# Side-chain changes in an antibody Fv directed at a sulfur carrier protein

A helical arginine stood out at the target site, where both chains of the starting antibody Fv met it. The target was the molybdopterin synthase sulfur carrier subunit from Thermoactinomycetaceae. All structures and binding effects described here were computed and would need confirming by experiment.

Target sequence: MIRILCFAEIGEKLGNSISITAVENMTVSALRRELGRQYPECRELIETCMIAVNQEYAREETIIGTKDEVALIPPISGG

Starting design: VH: QVQLVQSGGGLVKPGGSLRLSCAASGFTISKYTMSWIRQAPGKGLEWVSDIEAYFGRTEYADFVKGRLTISRDNVKNSMYLHMNSLRVEDTAVYYCARITSYSSVWGQGTLVTVSA VL: EIVMTQSPGTLSLSPGETATLSCRASQMVNYTILAWYQQRRGQAPRLLIYGGSDLATDTPDRFRGSGSGTDFILTISRLEPEDFAVYYCQYSYDGRYTFGQGTKLEIK

Predicted complex (target, then binder):
Amino acid sequence: MIRILCFAEIGEKLGNSISITAVENMTVSALRRELGRQYPECRELIETCMIAVNQEYAREETIIGTKDEVALIPPISGG
Amino acid sequence: QVQLVQSGGGLVKPGGSLRLSCAASGFTISKYTMSWIRQAPGKGLEWVSDIEAYFGRTEYADFVKGRLTISRDNVKNSMYLHMNSLRVEDTAVYYCARITSYSSVWGQGTLVTVSA
Amino acid sequence: EIVMTQSPGTLSLSPGETATLSCRASQMVNYTILAWYQQRRGQAPRLLIYGGSDLATDTPDRFRGSGSGTDFILTISRLEPEDFAVYYCQYSYDGRYTFGQGTKLEIK
């Protein structure tokens, strides 16, 4: 399982902490896709979130393991 | 109403330069990774370059690195492909695209012809 | 460098039939980042399948992606006239994108 911290608007919609099943060689992009699949009502918001791995913003190809700290950080919303 | 409108193509001699433009409407361009993808006449799709959401980190295919430069203007909500030292092999329709993990939006394509 | 090789180059079928399009990677790839694109004649491409098997927005459920390792399949059931187009598989690795050369699905 990969634990994901959710901040601001995405935390309000998904909860402050969620988990997903890890797959072999899971990338940030694969994580984003799986989150959009499990939470289709939030798919667009998830796509615009920045993703941090171990407190650093990560590229879409970054590999994530079960011991990594992952965070979803939505963009500043208007208003 | 999400739309990408392209401009700036044309005919140019080898060694020449062009700037392709891609104007976004219906969304904020800086919130998404944006791509250039090209297609030579009668050939398949070939990825050219990306500019990432927010910080604007760029990536390039090996064949165009150093000659083509992607950039983004958040005020004009547009991105560009700055093309220099063009070769005949660069002749193609160039598409700008916003590709998310579940959908894609494409510009109409811009023809670049490099010919002596 | 990862090369994506598609087969067949051209597939001739009639509406109502089932198409099977293959995409082979030159080495083992992460299935969950493989995508398929459709390009109808005279149009820009569109994303069809992402994550190996998930339908993109507005993709009919007669489209199905599958595969593992180096071999990936796009299946199109009950072919409709609008399905006769060129199909590309696409893989991303190390911040780079690679398309296959395409399979043309044409009406018999």

Residues are numbered sequentially along each chain. The prefixes H: and L: mark the binder's heavy and light chains, and target residues, including that arginine, Arg33, have no prefix.

## 1. H:Y32Q + H:Y102L

The first variant, H:Y32Q + H:Y102L, was predicted to reduce binding. H:Tyr32 had rested against Thr48, and H:Tyr102 against Arg43 and Glu47. The variant could not be placed reliably, so the loss of broad aromatic surfaces was only a possible cause. The starting design remained the running best.

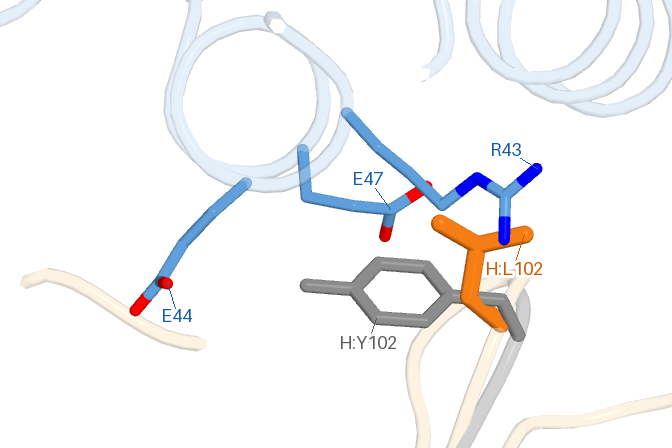
H:Y102L overlaid on the earlier pose near Arg43, Glu44 and Glu47, with the old side chain gray, the new one orange and target residues blue. The close-ups each come from a single predicted structure, whose polar contacts are dashed; a bond that most other predictions lack is treated as absent in the text.

## 2. H:Y54R + H:F55I + L:I33E

What H:Y54R + H:F55I + L:I33E did to predicted binding was strengthen it. H:Arg54 kept the tyrosine's hydrogen bond to the Thr48 backbone and also reached the backbone of Ile73, as suits a long, flexible donor. H:Ile55 gave up the ring's contact with Tyr57 and only grazed Met50.

L:Glu33 replaced nonpolar contact with Arg33 by a salt bridge and hydrogen-bonded to Thr27, while L:Asp54 gained a salt bridge to Arg37. Better polar pairing plausibly helped, although no single change could be credited. All three were carried forward.

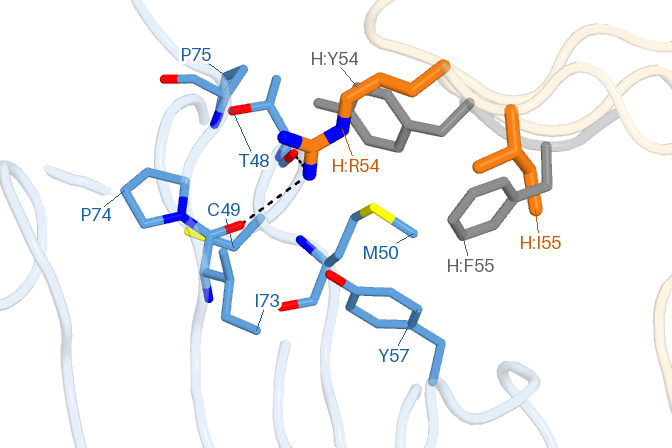
H:Y54R + H:F55I beside Thr48, Met50, Tyr57 and Ile73.

## 3. L:N30P + L:D94E

The main finding for L:N30P + L:D94E was that it weakened the modelled interaction. L:Asn30 had hydrogen-bonded to the Asn25 backbone, which a proline side chain cannot do. L:Asp94 had bonded to Glu61 through its own backbone despite their like charges. Neither replacement held a stable contact, which probably explained the decline, and both were dropped.

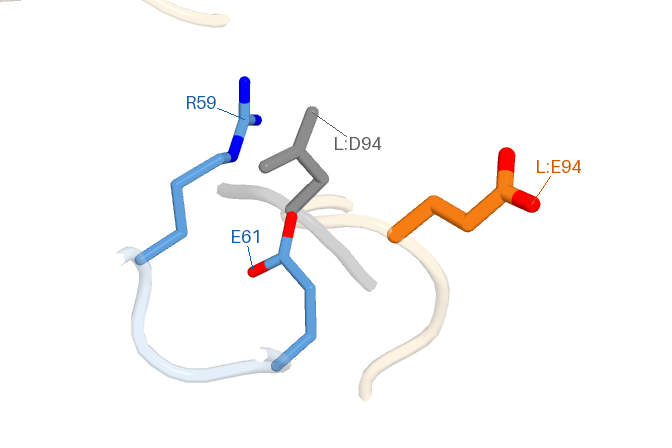
L:D94E near Arg59 and Glu61.

## 4. L:Y50F + L:G51M + L:G95Y

For L:Y50F + L:G51M + L:G95Y, the prediction was sharply reduced binding. L:Tyr50 had lain against Arg33, L:Gly51 had brushed it, and the L:Gly95 backbone had bonded to Glu61. Large side chains in place of glycines may have crowded or reshaped the loops, but no dependable pose emerged to show this. The running best stood.

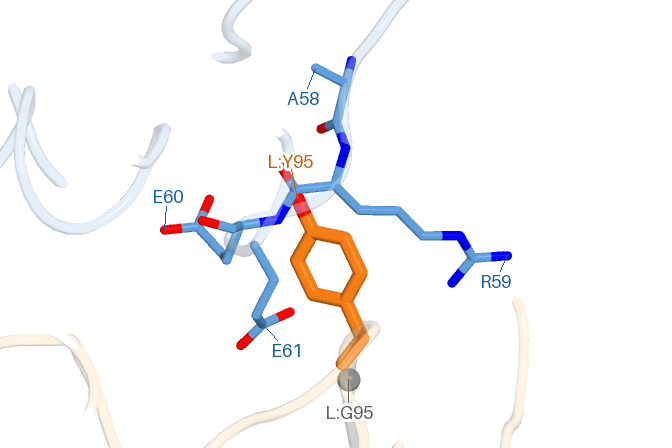
L:G95Y overlaid on the earlier pose near Arg59, Glu60 and Glu61.

## 5. L:T32F + L:Y50F

The effect of L:T32F + L:Y50F was to strengthen computed binding. L:Phe32 kept the backbone hydrogen bond to Arg33 and spread its ring over Val23, Asn25, Met26 and Ala30, a largely nonpolar patch. L:Phe50 met Arg33 as the tyrosine had.

The Arg33 salt bridge passed from L:Glu33 to L:Asp54, and H:Arg54 lost its bond to Thr48. Covering the patch seemed the likeliest benefit, though it was not tested alone. Both changes were kept, and this tolerance of L:Phe50 cast suspicion on the glycine changes in variant 4.

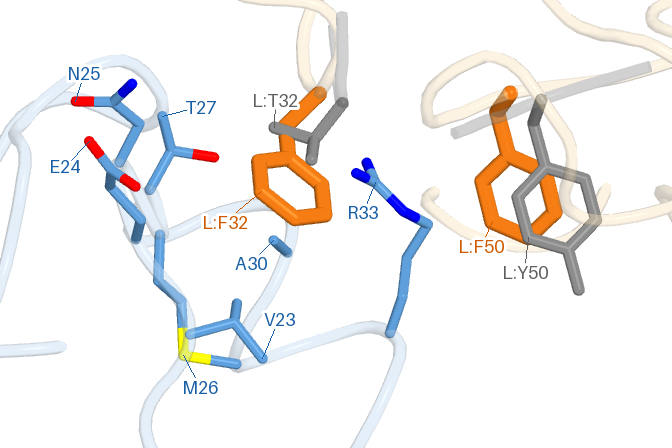
L:T32F + L:Y50F with Val23, Asn25, Met26, Ala30 and Arg33.

## 6. H:Y32W + H:E59R + L:F32L

The point to note about H:Y32W + H:E59R + L:F32L was that it greatly weakened the predicted interaction. H:Tyr32 had bonded to Glu44 and touched Glu47 and Thr48, while H:Glu59 had formed a salt bridge with Arg59. Reversing that charge could have caused repulsion, and L:Leu32 probably covered less of the nonpolar patch. No reliable structure supported either inference, and the variant was set aside.

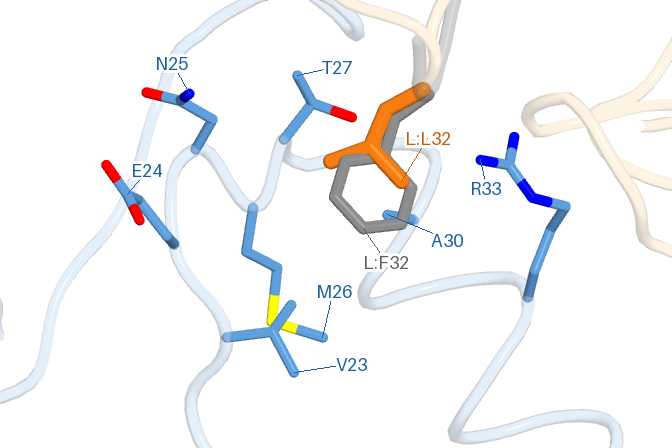
L:F32L overlaid on the earlier pose near Val23, Met26 and Ala30.

## 7. L:Y93M + L:D94G

Testing L:Y93M + L:D94G gave a prediction of much poorer binding, and neither change was kept. L:Tyr93 had only skimmed Glu61, and L:Asp94 had lightly touched Arg59 and Glu61. Such marginal contacts did not explain so large a loss, and the variant's position on the target was uncertain.

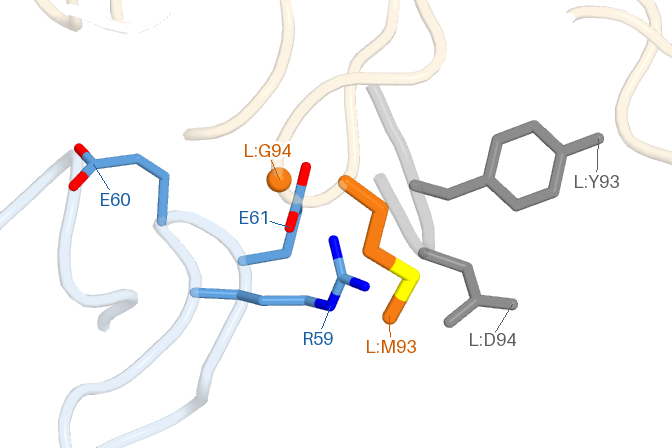
L:Y93M + L:D94G overlaid on the earlier pose near Arg59, Glu60 and Glu61.

## 8. H:K31Y + L:Y97R

What H:K31Y + L:Y97R did was strengthen modelled binding. H:Tyr31 lay against Thr48 and Pro75, as the lysine had, and aromatic rings generally sit well on proline. Neither L:Tyr97 nor L:Arg97 touched the target consistently, although L:Ser92 gained contact with Glu61. Better ring packing or an indirect effect of the new charge could have contributed. Both changes entered the running best.

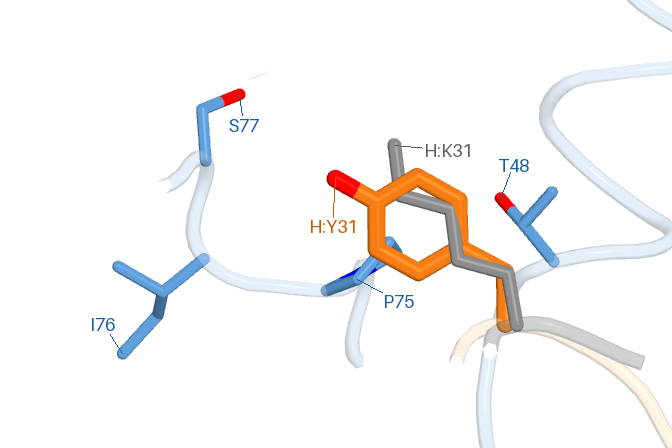
H:K31Y beside Thr48, Pro75 and Ile76.

## 9. L:G51S + L:G95N

The key result for L:G51S + L:G95N was a much weaker computed interaction. L:Ser51 gained a hydrogen bond to Arg33, but L:Asn95 lost the glycine's backbone bond to Glu61, and L:Ser92 lost its contact there too. Together with variant 4, this suggested that the loop needed L:Gly95 to approach Glu61 closely, although both variants also replaced L:Gly51. The glycines were retained.

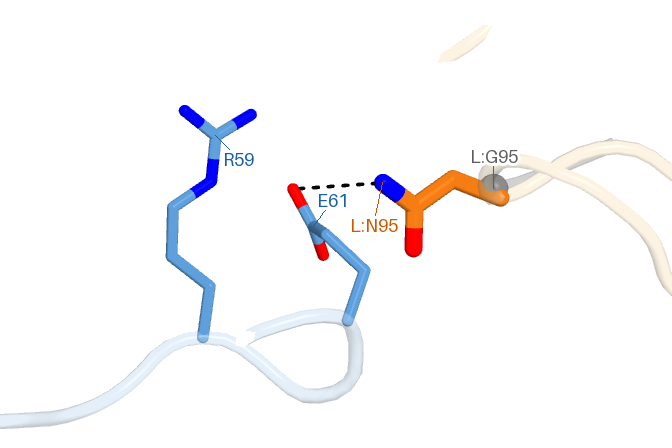
L:G95N near Arg59 and Glu61, with the earlier binder overlaid on the new pose.

## 10. H:Y32H + H:Y102F

H:Y32H + H:Y102F was predicted to reduce binding. The smaller H:His32 only brushed Glu47 and Thr48, loosening the tyrosine's contact with the latter. H:Phe102 kept Arg43 and Glu47 and added Arg33 and Gly36, but neighbouring H:Ser101 lost its side-chain hydrogen bond to Glu47. The wider packing apparently failed to offset these losses, and the running best was unchanged.

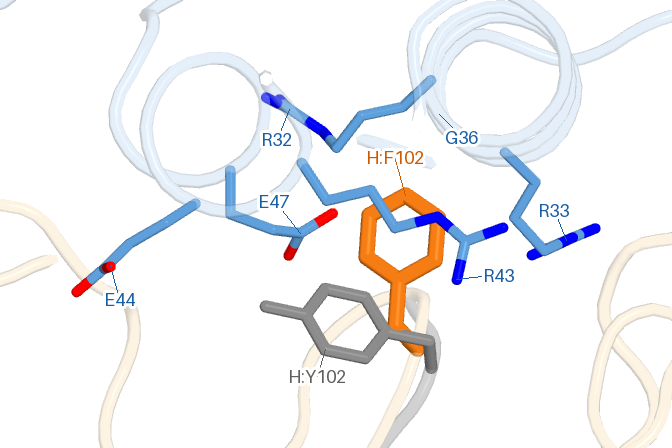
H:Y102F among Arg33, Gly36, Arg43 and Glu47.

## 11. H:S101N + L:R96H

What H:S101N + L:R96H did to predicted binding was leave it about as it was. H:Asn101 preserved the serine's bonds to Glu47 and added a hydrogen bond to Arg33. However, H:Thr100 lost contact with Glu47, and L:His96 lacked the arginine's faint contact with Glu61. Gains and losses may have cancelled, and the variant was not adopted.

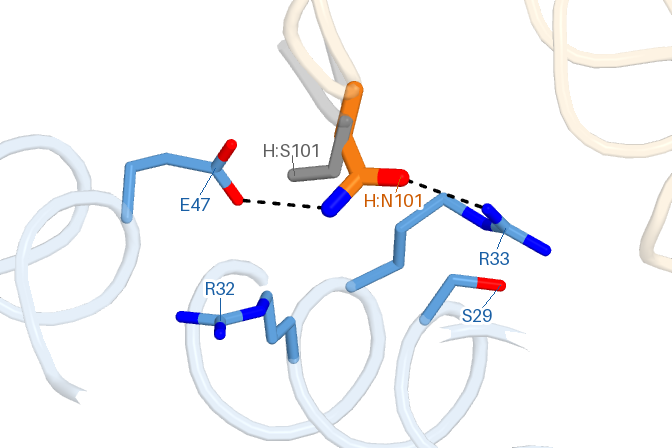
H:S101N with Ser29, Arg32, Arg33 and Glu47.

## 12. L:F32T + L:E33M

The thing to know about L:F32T + L:E33M was that it weakened the modelled interaction. L:Thr32 bonded to Thr27 and still touched Ala30, but no longer reached Val23, Asn25 or Met26. L:Met33 removed a like-charge pairing with Glu61, yet offered only packing where the glutamate had hydrogen-bonded to Thr27 and Ser29. Either loss could have been responsible, and neither change was kept.

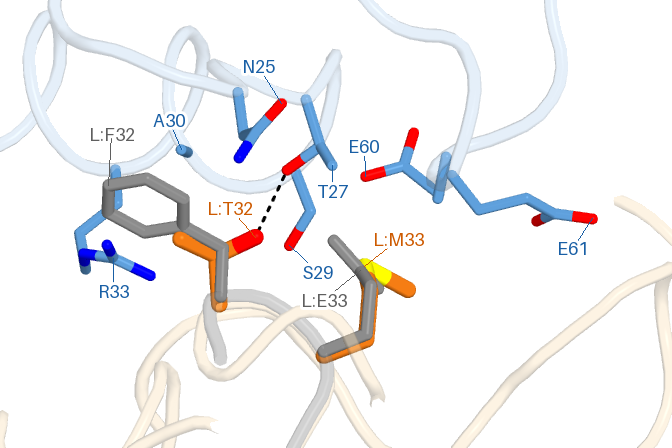
L:F32T + L:E33M beside Thr27, Ser29, Ala30 and Glu61.

## 13. H:S101R + L:N30T

For H:S101R + L:N30T, the prediction was greatly reduced binding. H:Arg101 formed salt bridges with Glu47 and Glu60 but brought its positive charge close to Arg32 and Arg33. L:Thr30 lost the bond to the Asn25 backbone, and L:Phe32 came away from Val23, Asn25 and Met26. Repulsion and the uncovered patch probably outweighed the new salt bridges. The variant was discarded.

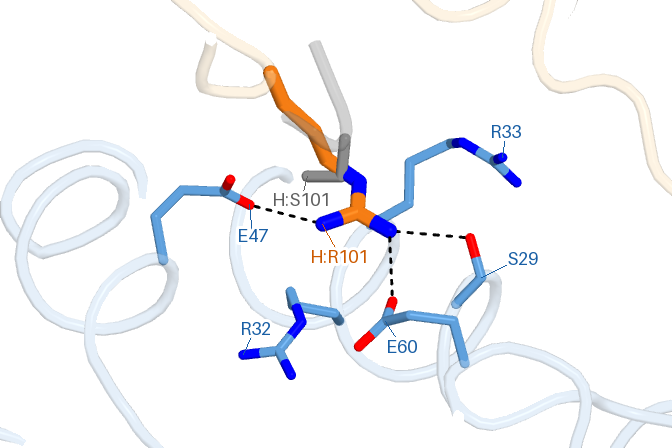
H:S101R among Arg32, Arg33, Glu47 and Glu60.

## 14. L:F50Y + L:G52A

The effect of L:F50Y + L:G52A was to strengthen predicted binding. The restored framework residue L:Tyr50 still lay against Arg33, and L:Ala52, like the glycine, made no lasting contact. Elsewhere, H:Tyr102 gained contact with Arg33 and a hydrogen bond to its backbone, and H:Ile55 reached Tyr57, while H:Arg57 and H:Thr100 lost packing against Arg59 and Glu47, respectively. The benefit may therefore have come from a small shift in how the Fv sat. Both changes were carried forward.

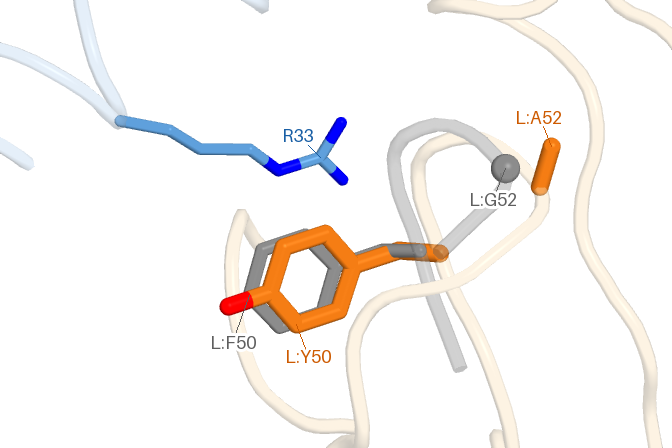
L:F50Y + L:G52A with Arg33.

## 15. H:R54F + H:T58P + L:F32Y

The main finding for H:R54F + H:T58P + L:F32Y was a weaker computed interaction. H:Phe54 touched Thr48, Cys49, Met50 and Pro75 but could not reproduce the arginine's hydrogen bonds to the Ile73 and Pro74 backbone. H:Ile55 also lost Met50. L:Tyr32 covered the same patch as phenylalanine, and H:Pro58, like the threonine, had no consistent partner. The lost bonds were a plausible cause, as was loop strain from proline. The running best stood.

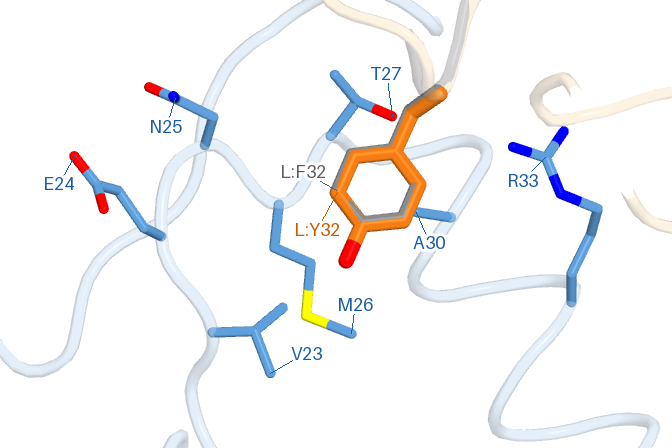
L:F32Y beside Val23, Asn25, Met26, Ala30 and Arg33.

## 16. H:Y102K + L:E33Y

H:Y102K + L:E33Y was predicted to reduce binding severely. A positive lysine replaced the ring that had lain against Arg33, Arg43 and Glu47, and a bulky tyrosine replaced the glutamate bonded to Thr27 and Ser29. Repulsion by the arginines and crowding were reasonable explanations, but the variant had no trustworthy pose. It was not retained.

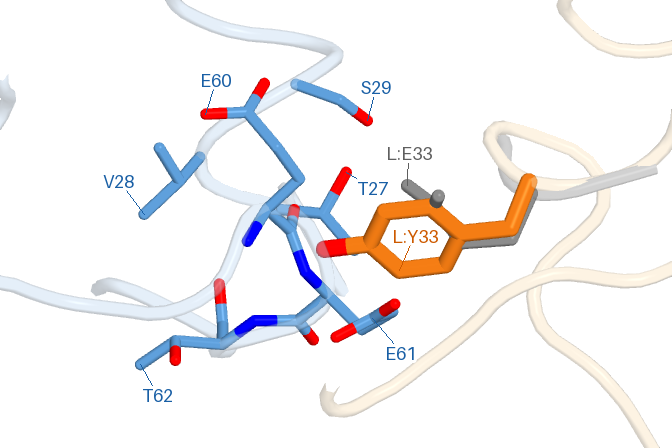
L:E33Y overlaid on the earlier pose near Thr27, Ser29 and Glu61.

## 17. H:E59Y + L:N30G

What H:E59Y + L:N30G did to modelled binding was weaken it greatly. H:Tyr59 merely grazed Arg59, where the glutamate had formed a salt bridge, and L:Gly30 had no side chain to bond to the Asn25 backbone. H:Arg54 also switched a backbone partner from Pro74 to Thr48, and H:Ile55 lost Tyr57. Removing polar anchors from both chains probably unsettled the interface, and both changes were dropped.

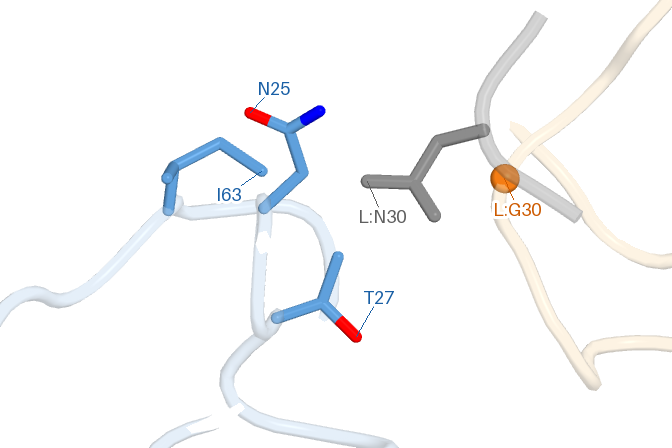
L:N30G near Asn25, Thr27 and Ile63.

## The best design and the target's preferences

Variant 14 was the best overall and was predicted to bind far better than the start, with a confidently modelled interface. It carried H:K31Y + H:Y54R + H:F55I + L:T32F + L:I33E + L:G52A + L:Y97R.

Final design: VH: QVQLVQSGGGLVKPGGSLRLSCAASGFTISYYTMSWIRQAPGKGLEWVSDIEARIGRTEYADFVKGRLTISRDNVKNSMYLHMNSLRVEDTAVYYCARITSYSSVWGQGTLVTVSA VL: EIVMTQSPGTLSLSPGETATLSCRASQMVNYFELAWYQQRRGQAPRLLIYGASDLATDTPDRFRGSGSGTDFILTISRLEPEDFAVYYCQYSYDGRRTFGQGTKLEIK

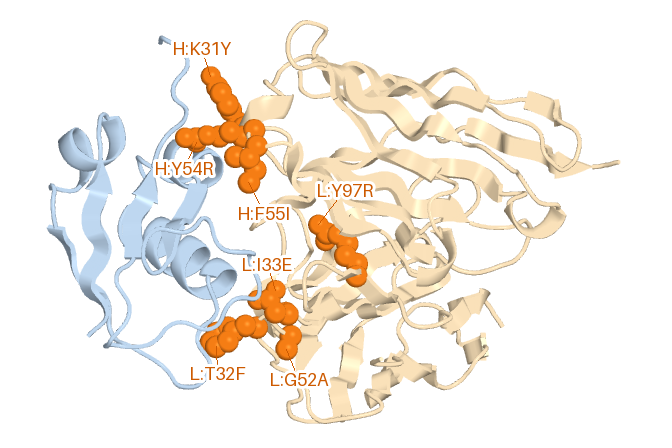
The whole final complex, with the target pale blue, the binder pale orange and side chains that differ from the start as orange spheres.

Because changes were always tested in groups, preferences at single positions remained inferences. The predictions favored aromatic rings on the target's broad surfaces: L:Phe32 over Val23, Met26 and Ala30, H:Tyr31 on Thr48 and Pro75, and H:Tyr102 and L:Tyr50 around Arg33. Nonpolar H:Ile55 accompanied them at Met50 and Tyr57.

They also favored well-matched polar groups. These were a long donor, H:Arg54, for the Ile73 and Pro74 backbone, an amide, L:Asn30, for the Asn25 backbone, and an acceptor, L:Glu33, for Thr27 and Ser29. Acidic H:Glu59 and L:Asp54 paired with Arg59 and Arg37, and a small neutral residue, H:Ser101 or H:Asn101, suited Glu47.

The changes to avoid, on these predictions, were placing positive charge beside the target's helical arginines, removing the polar anchors, shrinking L:Phe32, enlarging L:Gly51 and L:Gly95, and disturbing the stretch from L:Tyr93 to L:Gly95 that approached Glu61.